The target is the transcriptional regulator BlaI from Arachnia propionica.

Target sequence: MMARGELERQVMVLLWRAGEPLTVADVQGLLIRDRDLAYTTVMTVLDRLAKKGLARRERRGRAWCYEPTDPQSVVLAREMAGLLRDVPAEVRDEALRLLSESLSLPSPTP

Starting nanobody, numbered sequentially along the chain: DVQLVESGGGLVQPGGSLRLSCAASESIFRLGAMAWYRQGPGEQRELVAVIASRGLTGYADSVKGRFTISRDNAKNMVYLLMSNLRPEDTAVYYCNRVYGEPWGQGTQVTVSS

In silico complex, binder last:
Amino acid sequence: MMARGELERQVMVLLWRAGEPLTVADVQGLLIRDRDLAYTTVMTVLDRLAKKGLARRERRGRAWCYEPTDPQSVVLAREMAGLLRDVPAEVRDEALRLLSESLSLPSPTP
Amino acid sequence: DVQLVESGGGLVQPGGSLRLSCAASESIFRLGAMAWYRQGPGEQRELVAVIASRGLTGYADSVKGRFTISRDNAKNMVYLLMSNLRPEDTAVYYCNRVYGEPWGQGTQVTVSS
């Protein structure tokens, strides 16, 4: 069973990957789980993402469609900048150096 | 007037392959993501694979790596390529839009030695 924060993350990943607006039913189906999530649960998550400004919605016929407000890279950059705001410059520089080193780790083996 | 027609089922040995086809009316096909479901004897219908209009797919864990869903938007067709079939894949297979109604007749797939 997926925690609520993880469900929000998975929904955003679907929205970014889709390249098209998705309805609540579309997202519900694409998640494919051992147990179906209720339609209203998926709708609530999508509405929360829209309230947070991570997704936007528009009407298509009688259904709401959702898509990301920004590309994933923009959202990640914004979040990282937020974490670094108000830290001393020397702490920020060292954190970025350590992050760069961790991301330069060797490629996965076959 | 038929809105959903599944075909391509049959009897196949374990390890074999089948390709299912679904012809959908334009009104159903254009509503969004399309899906394949299956229903084994005495079981509830379960979602197997989903494909969004521009090709994003999702699969049940039991079929990942063995089944491939695809769609042809120009022909209003959805396909399910099933490989490395197992006896537990035996079921009637149905296509529809995600959580759609009504259902077609389905196509029987039987995996038996």
């Amino acid at each position: 069973m997926m925690a609520r924060g993880e469900l929000e993350r998975q929904v955003m990943v679907l929205l970014w990957r889709a390249g098209e607006p998705l309805t609540v039913a579309d997202v519900q189906g694409l998640l494919i789980r051992d147990r179906d999530l209720a339609y209203t649960t998926v709708m609530t998550v999508l509405d929360r993402l829209a309230k947070k400004g991570l997704a936007r919605r528009e009407r298509r016929g009688r259904a709401w469609c959702y898509e990301p407000t920004d590309p994933q890279s923009v959202v990640l950059a914004r979040e990282m900048a937020g974490l670094l705001r108000d830290v001393p410059a020397e702490v920020r520089d060292e954190a970025l150096r350590l992050l760069s080193e961790s991301l330069s780790l060797p490629s996965p083996t076959p | 007037d038929v809105q959903l027609v599944e075909s391509g089922g049959g009897l196949v040995q374990p390890g074999g392959s089948l390709r299912l086809s679904c012809a959908a009316s334009e009104s159903i096909f254009r509503l969004g993501a399309m899906a394949w479901y299956r229903q084994g004897p005495g079981e509830q219908r379960e979602l197997v694979a989903v494909i969004a209009s521009r090709g994003l797919t999702g699969y049940a864990d039991s079929v990942k790596g063995r089944f491939t869903i695809s769609r042809d938007n120009a022909k209003n067709m959805v396909y399910l390529l099933m490989s490395n079939l197992r006896p537990e894949d035996t079921a009637v297979y149905y296509c529809n839009r995600v959580y759609g109604e009504p259902w077609g007749q389905g196509t029987q797939v039987t995996v038996s030695s």

All structures and binding effects here are model predictions, so experiments might show something different.

## Variant 1: positions 50, 59 and 98

The binder gets Val50→Ile and Tyr59→Phe in CDR2, plus Val98→Met in CDR3. On the target, Val50 packs against Gly29, Leu30 and Ile32, Tyr59 grazes Ile32, and Val98 rests on Ala25 and Gly29.

My guess from the modelling is that this set weakens binding greatly compared with the starting design. No reliable pose emerges. Extra bulk near the target's Gly29 could be responsible, but the changes can't be separated.

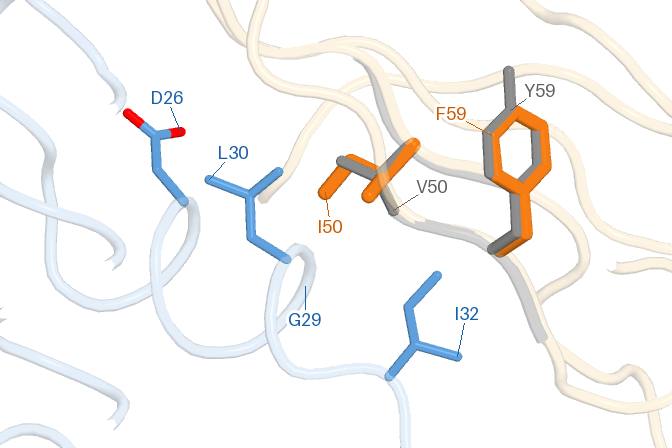
Val50→Ile and Tyr59→Phe overlaid on the earlier pose near Gly29, Leu30 and Ile32, with old side chains gray, new ones orange and target residues blue. Throughout, dashed lines are the polar contacts of just the one model drawn; some don't hold up in repeat predictions, and the text doesn't count them.

## Variant 2: position 58

The change is Gly58→Arg in CDR2, where glycine only brushes the target's Leu30 and Ile32.

Swap in arginine and the nanobody ends up a far weaker predicted binder, with no dependable placement. A long, charged side chain probably suits these hydrophobic neighbours poorly.

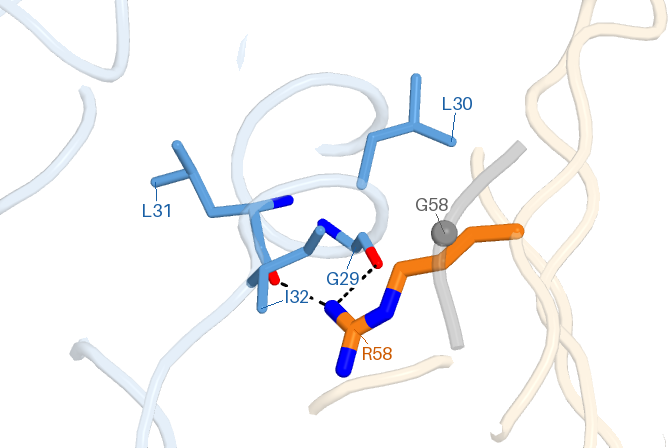
Gly58→Arg beside the target's Leu30 and Ile32.

## Variant 3: positions 32, 59 and 99

This combines Gly32→Asp in CDR1, Tyr59→Trp and, in CDR3, Tyr99→Phe. Gly32 lightly touches the target's Asp26 and Arg60, Tyr59 grazes its Ile32, and Tyr99 lies against its Gln28.

When you put these in, predicted affinity falls sharply and the model finds no convincing complex. The new aspartate might repel the target's Asp26, though either aromatic change could also contribute.

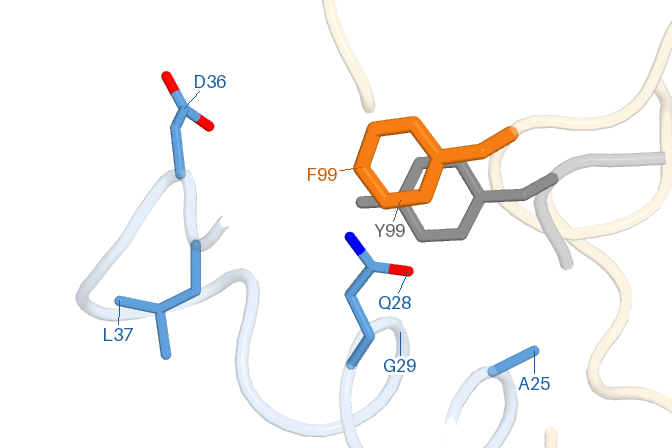
Tyr99→Phe near the target's Gln28 and Asp36.

## Variant 4: positions 31, 52 and 99

Here Leu31→Ile in CDR1 and Ala52→Pro in CDR2 join Tyr99→Phe. Leu31 makes a backbone hydrogen bond to the target's Arg60, Ala52 skims its Glu20, and Tyr99 contacts its Gln28.

The trio weakens predicted binding severely, leaving the pose uncertain. Proline restricts the backbone and may distort CDR2, but nothing isolates it.

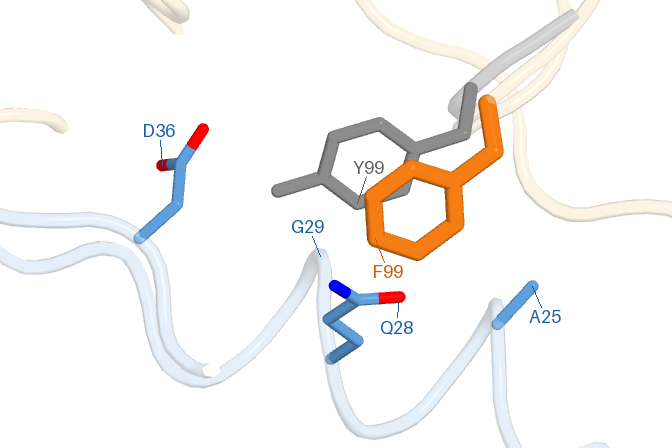
Tyr99→Phe overlaid on the earlier pose near the target's Gln28 and Asp36.

## Variant 5: positions 50 and 99

Val50→Arg is paired with Tyr99→Phe. Valine covers the target's Gly29, Leu30 and Ile32, while tyrosine leans on its Gln28.

Modelled engagement of the target wanes drastically, and no trustworthy pose remains. Arginine likely crowds a snug, mostly nonpolar site, although losing the tyrosine hydroxyl may matter too.

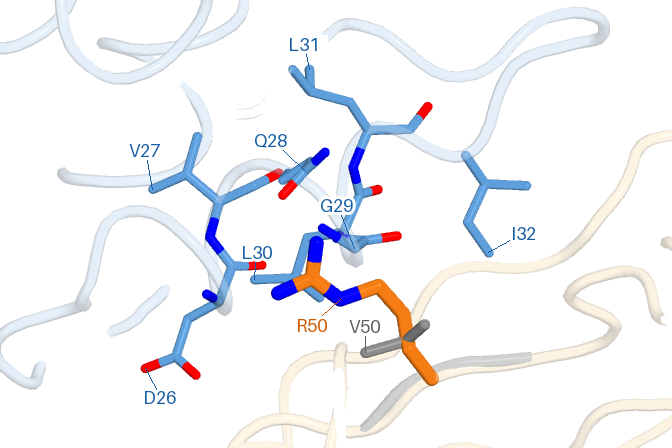
Val50→Arg overlaid on the earlier pose among the target's Gly29, Leu30 and Ile32.

## Variant 6: position 58

Gly58→Ala adds a methyl group where the binder makes only faint contact with the target's Leu30 and Ile32.

In summary, this is a predicted improvement, and it becomes the running best. Ala58 packs against the target's Leu30, plausibly filling a small gap. Elsewhere, Tyr99 gains a hydrogen bond to the target's Gln28, while Val50 loses its packing with Ile32 and framework Leu47 with Gly29. One like-charge pairing (binder Asp61, target Asp34) gives way to another (binder Lys64, target Arg33).

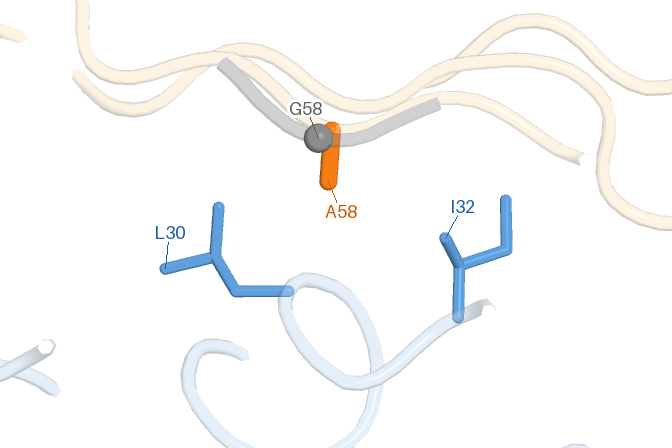
Gly58→Ala beside the target's Leu30 and Ile32.

## Variant 7: position 50

With Ala58 in place, Val50→Thr trades a methyl for a hydroxyl on the side chain contacting the target's Gly29 and Leu30.

Going by the model, I expect this to weaken binding greatly. The binder has no well-defined placement, and the contacts don't explain why such a small change costs so much.

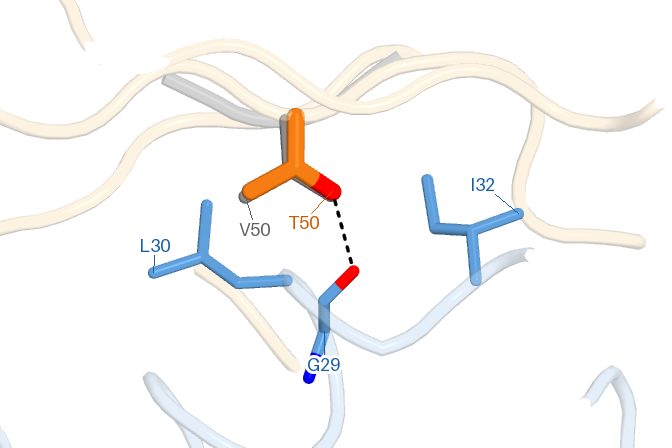
Val50→Thr near the target's Gly29, Leu30 and Ile32.

## Variant 8: positions 50, 57 and 98

The changes are Val50→Leu, Thr57→Met in CDR2, and Val98→Met. On the target, Val50 meets Gly29 and Leu30, Thr57 brushes Leu30, and Val98 sits against Ala25 and Gly29.

Swap these in and you get a much weaker predicted binder without a credible pose. All three side chains grow, so crowding against the target's helix is a reasonable suspicion.

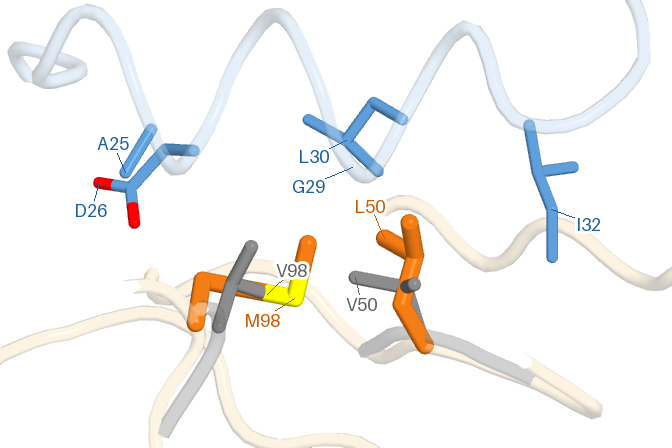
Val98→Met and Val50→Leu overlaid on the earlier pose near the target's Ala25, Gly29 and Leu30.

## Variant 9: positions 50, 53 and 57

CDR2 receives Val50→Thr, Ser53→Arg and Thr57→Ser. Val50 contacts the target's Gly29 and Leu30, Ser53 hydrogen-bonds to its Glu20 through backbone and side chain, and Thr57 grazes its Leu30.

When you put these in, predicted affinity rises, and all three carry forward in the running best. Thr50 keeps the packing and hydrogen-bonds to the backbone of the target's Gly29, which Leu47 contacts again. Arg53 keeps the backbone bond and forms a salt bridge with Glu20, despite approaching the target's like-charged Arg60. Ser57 remains peripheral. Since Thr50 fared badly alone, its effect seems to depend on the accompanying changes.

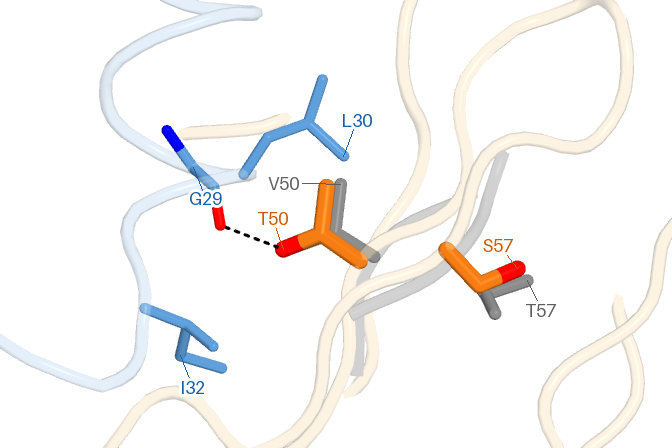
Val50→Thr and Thr57→Ser near the target's Gly29, Leu30 and Ile32.

## Variant 10: position 58

Ala58→Phe puts an aromatic ring where alanine now nestles against the target's Leu30 and Ile32.

The change weakens predicted binding substantially. Phe58 keeps both partners and reaches the target's Leu14, but the binder's Leu56 loses Leu14 and Leu30, and Thr50 loses its hydrogen bond. New packing by the binder's Ala33, Thr50 and Ala52 apparently can't compensate. The ring seems to gain its contacts by displacing a well-fitted neighbour.

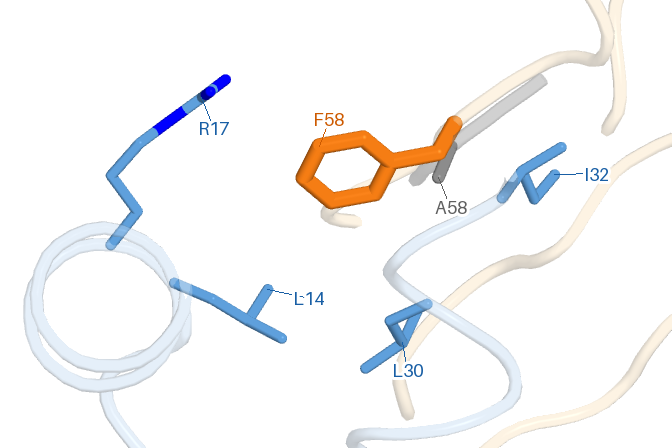
Ala58→Phe among the target's Leu14, Arg17, Leu30 and Ile32.

## Variant 11: position 52

Ala52→Tyr enlarges a binder residue that lightly touches the target's Glu20, Leu22 and Leu30.

Predicted engagement wanes steeply, and the model can't settle on a pose. Light contact need not mean spare room, and the ring probably doesn't fit between CDR2 and the target.

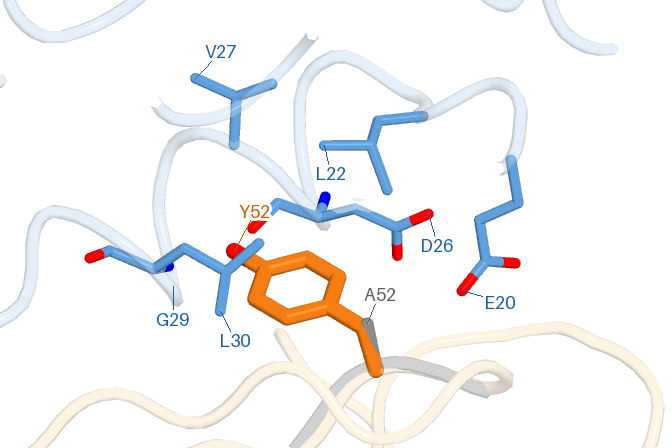
Ala52→Tyr overlaid on the earlier pose near the target's Glu20, Leu22 and Leu30.

## Variant 12: position 50

Thr50→Val removes the hydroxyl from a residue that hydrogen-bonds to the target's Gly29 backbone and packs against Gly29 and Leu30.

The predicted result is a neutral change, so the running best keeps threonine. Valine preserves the packing without the hydrogen bond. That suggests shape matters more than the hydroxyl here, and that the gain in variant 9 owes more to Arg53, Ser57 or both.

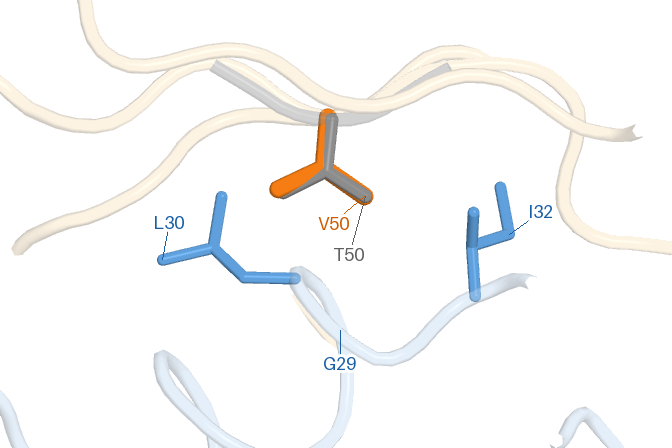
Thr50→Val beside the target's Gly29, Leu30 and Ile32.

## Variant 13: positions 50, 53 and 98

This combines Thr50→Val, Arg53→Ser and Val98→Pro. On the target, Thr50 bonds to Gly29 and contacts Leu30, Arg53 pairs with Glu20, and Val98 rests on Ala25 and Gly29.

My reading of the prediction is that binding stays about the same, and the running best stands. Val50 still packs, Ser53 retains only the backbone bond, and Pro98 makes little contact. New salt bridges, from binder Asp61 to target Arg33 and binder Arg97 to target Asp26, may offset the one lost at Glu20.

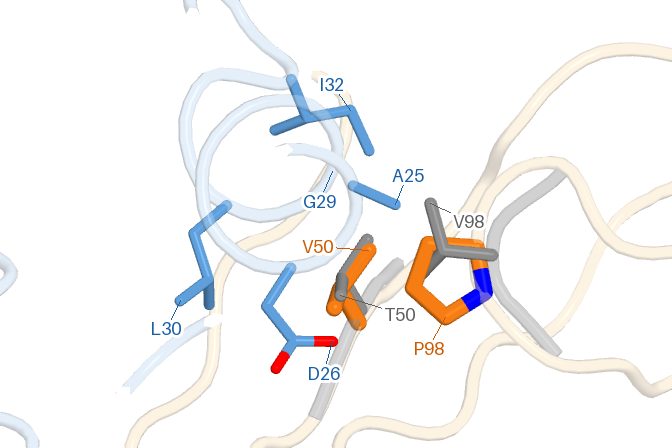
Thr50→Val and Val98→Pro near the target's Ala25, Gly29 and Leu30.

## Variant 14: position 98

Val98→Lys replaces a compact binder side chain lying against the target's Ala25 and Gly29.

Swap in lysine and the nanobody ends up a far weaker predicted binder, with no reliable pose. Those small target residues likely want a compact nonpolar partner, and neither can balance a charge.

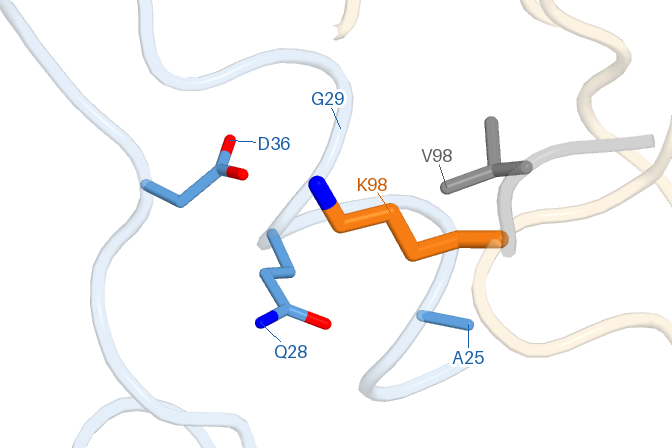
Val98→Lys near the target's Ala25, Gly29 and Asp36.

## Variant 15: positions 50 and 53

Thr50→Ser comes with Arg53→Lys. Threonine provides packing on the target's Gly29 and Leu30 plus a hydrogen bond, and arginine forms the salt bridge to its Glu20.

When you put in this pair, predicted affinity falls. Ser50 keeps the hydrogen bond but loses the packing, Lys53 keeps the backbone bond but makes no salt bridge, and Leu56 slips off the target's Leu30. Either change could be responsible, and even conservative substitutions can shed useful contacts.

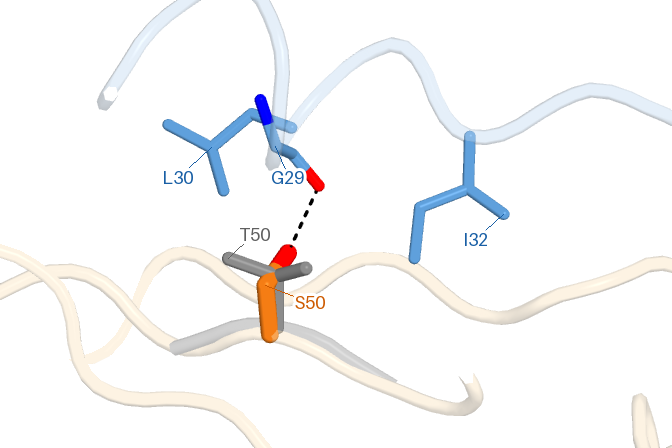
Thr50→Ser beside the target's Gly29, Leu30 and Ile32.

## Variant 16: positions 29 and 98

Phe29→Leu in CDR1 accompanies Val98→Pro. The binder's Phe29 has no consistent target contact, while Val98 touches the target's Ala25 and Gly29.

The pair improves predicted binding and joins the running best. Leu29 also makes no lasting contact, Pro98 packs against the target's Gly29, and Arg53 adds packing with its Glu20. Proline may stiffen CDR3, or leucine may alter how CDR1 sits, but the contacts don't settle which helps.

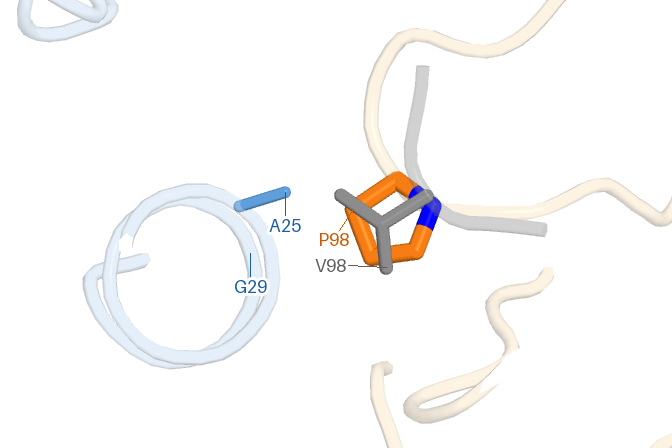
Val98→Pro beside the target's Ala25 and Gly29.

## Variant 17: positions 52 and 57

The binder gets Ala52→Lys and Ser57→Ile. Ala52 skims the target's Glu20, Leu22 and Leu30, and Ser57 just reaches its Leu30.

Computed engagement wanes sharply, with no convincing complex. Lysine might seem a match for the target's Glu20, but, as with tyrosine, position 52 probably lacks room. Ile57 could add to the problem.

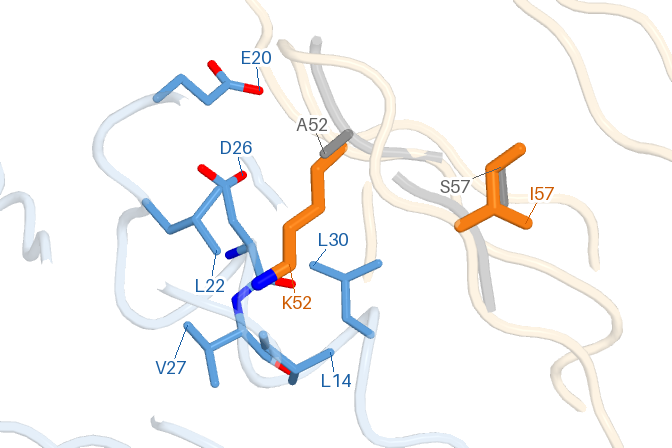
Ala52→Lys and Ser57→Ile overlaid on the earlier pose near the target's Glu20, Leu22 and Leu30.

## Variant 18: positions 56, 59 and 98

The changes are Leu56→Ile in CDR2, Tyr59→Ser and Pro98→Lys. On the target, Leu56 nestles among Leu14, Arg17, Ala18 and Leu30, Tyr59 grazes Ile32, and Pro98 covers Gly29.

Overall, this is a large predicted setback that leaves the binder's placement unresolved. Lys98 was already costly alone, so we learn little about the other two changes.

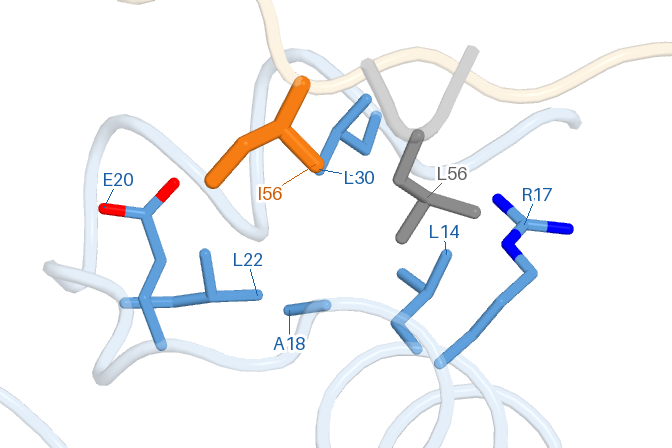
Leu56→Ile among the target's Leu14, Arg17, Ala18 and Leu30.

## Variant 19: position 33

Ala33→Val alters a CDR1 residue that packs against the target's Asp26 and bonds to it through the backbone.

My guess, based on the model, is that this weakens binding. Val33 keeps the packing but loses the hydrogen bond. The binder's Thr50 and Leu56 also lose the target's Leu30, and Arg54 stops packing against Glu20, suggesting that the branched side chain nudges the binder away.

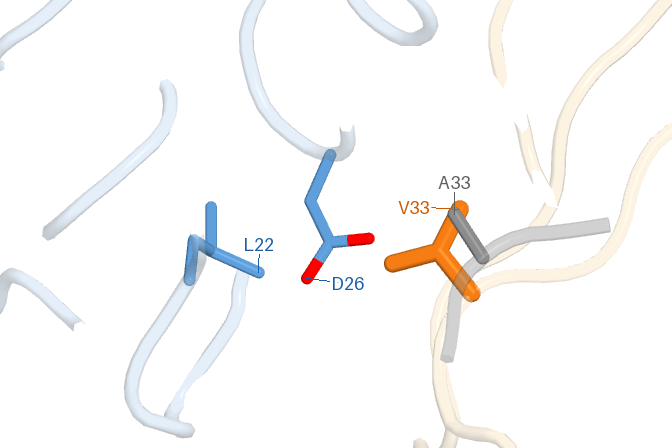
Ala33→Val beside the target's Leu22 and Asp26.

## The overall best design

Variant 16 is the overall best, carrying Phe29→Leu, Val50→Thr, Ser53→Arg, Thr57→Ser, Gly58→Ala and Val98→Pro. It is predicted to bind far better than the starting design, with a confidently modelled interface.

Final sequence: DVQLVESGGGLVQPGGSLRLSCAASESILRLGAMAWYRQGPGEQRELVATIARRGLSAYADSVKGRFTISRDNAKNMVYLLMSNLRPEDTAVYYCNRPYGEPWGQGTQVTVSS

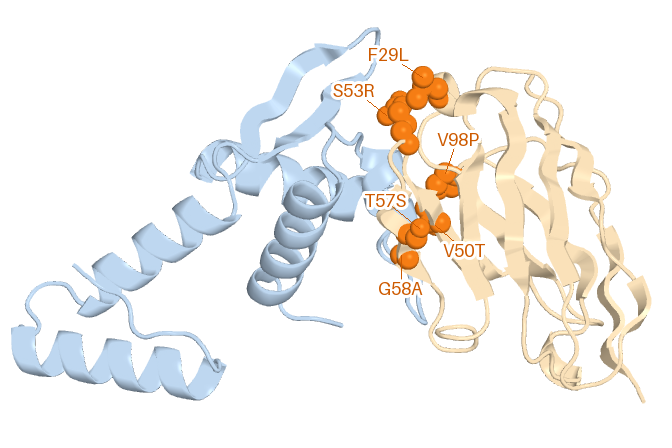
The whole final complex, with the target pale blue, the binder pale orange and side chains that differ from the start as orange spheres.

## What this target wants

The predictions favor a close fit over the target's Gly29, Leu30 and Ile32. The binder supplies it with Leu47, threonine or valine at 50, alanine at 58, a compact residue such as proline at 98, and Leu56, which also reaches the target's Leu14, Arg17 and Ala18.

Polar contacts surround that patch. The binder's Arg53 and Arg54 hold the target's Gly19–Glu20 loop, largely through backbone hydrogen bonds, with Arg53 adding a salt bridge. Ala33 bonds to the target's Asp26, and Tyr99 packs against its Gln28 and hydrogen-bonds to its Asp36. Every variant with Phe99 fares badly, though that change never appears alone.

The predictions argue against extra bulk at binder positions 33, 52 and 58, against lysine at 98 and, less certainly, against anything larger than valine at 50. They favor small side chains that fill gaps while leaving neighbouring contacts intact.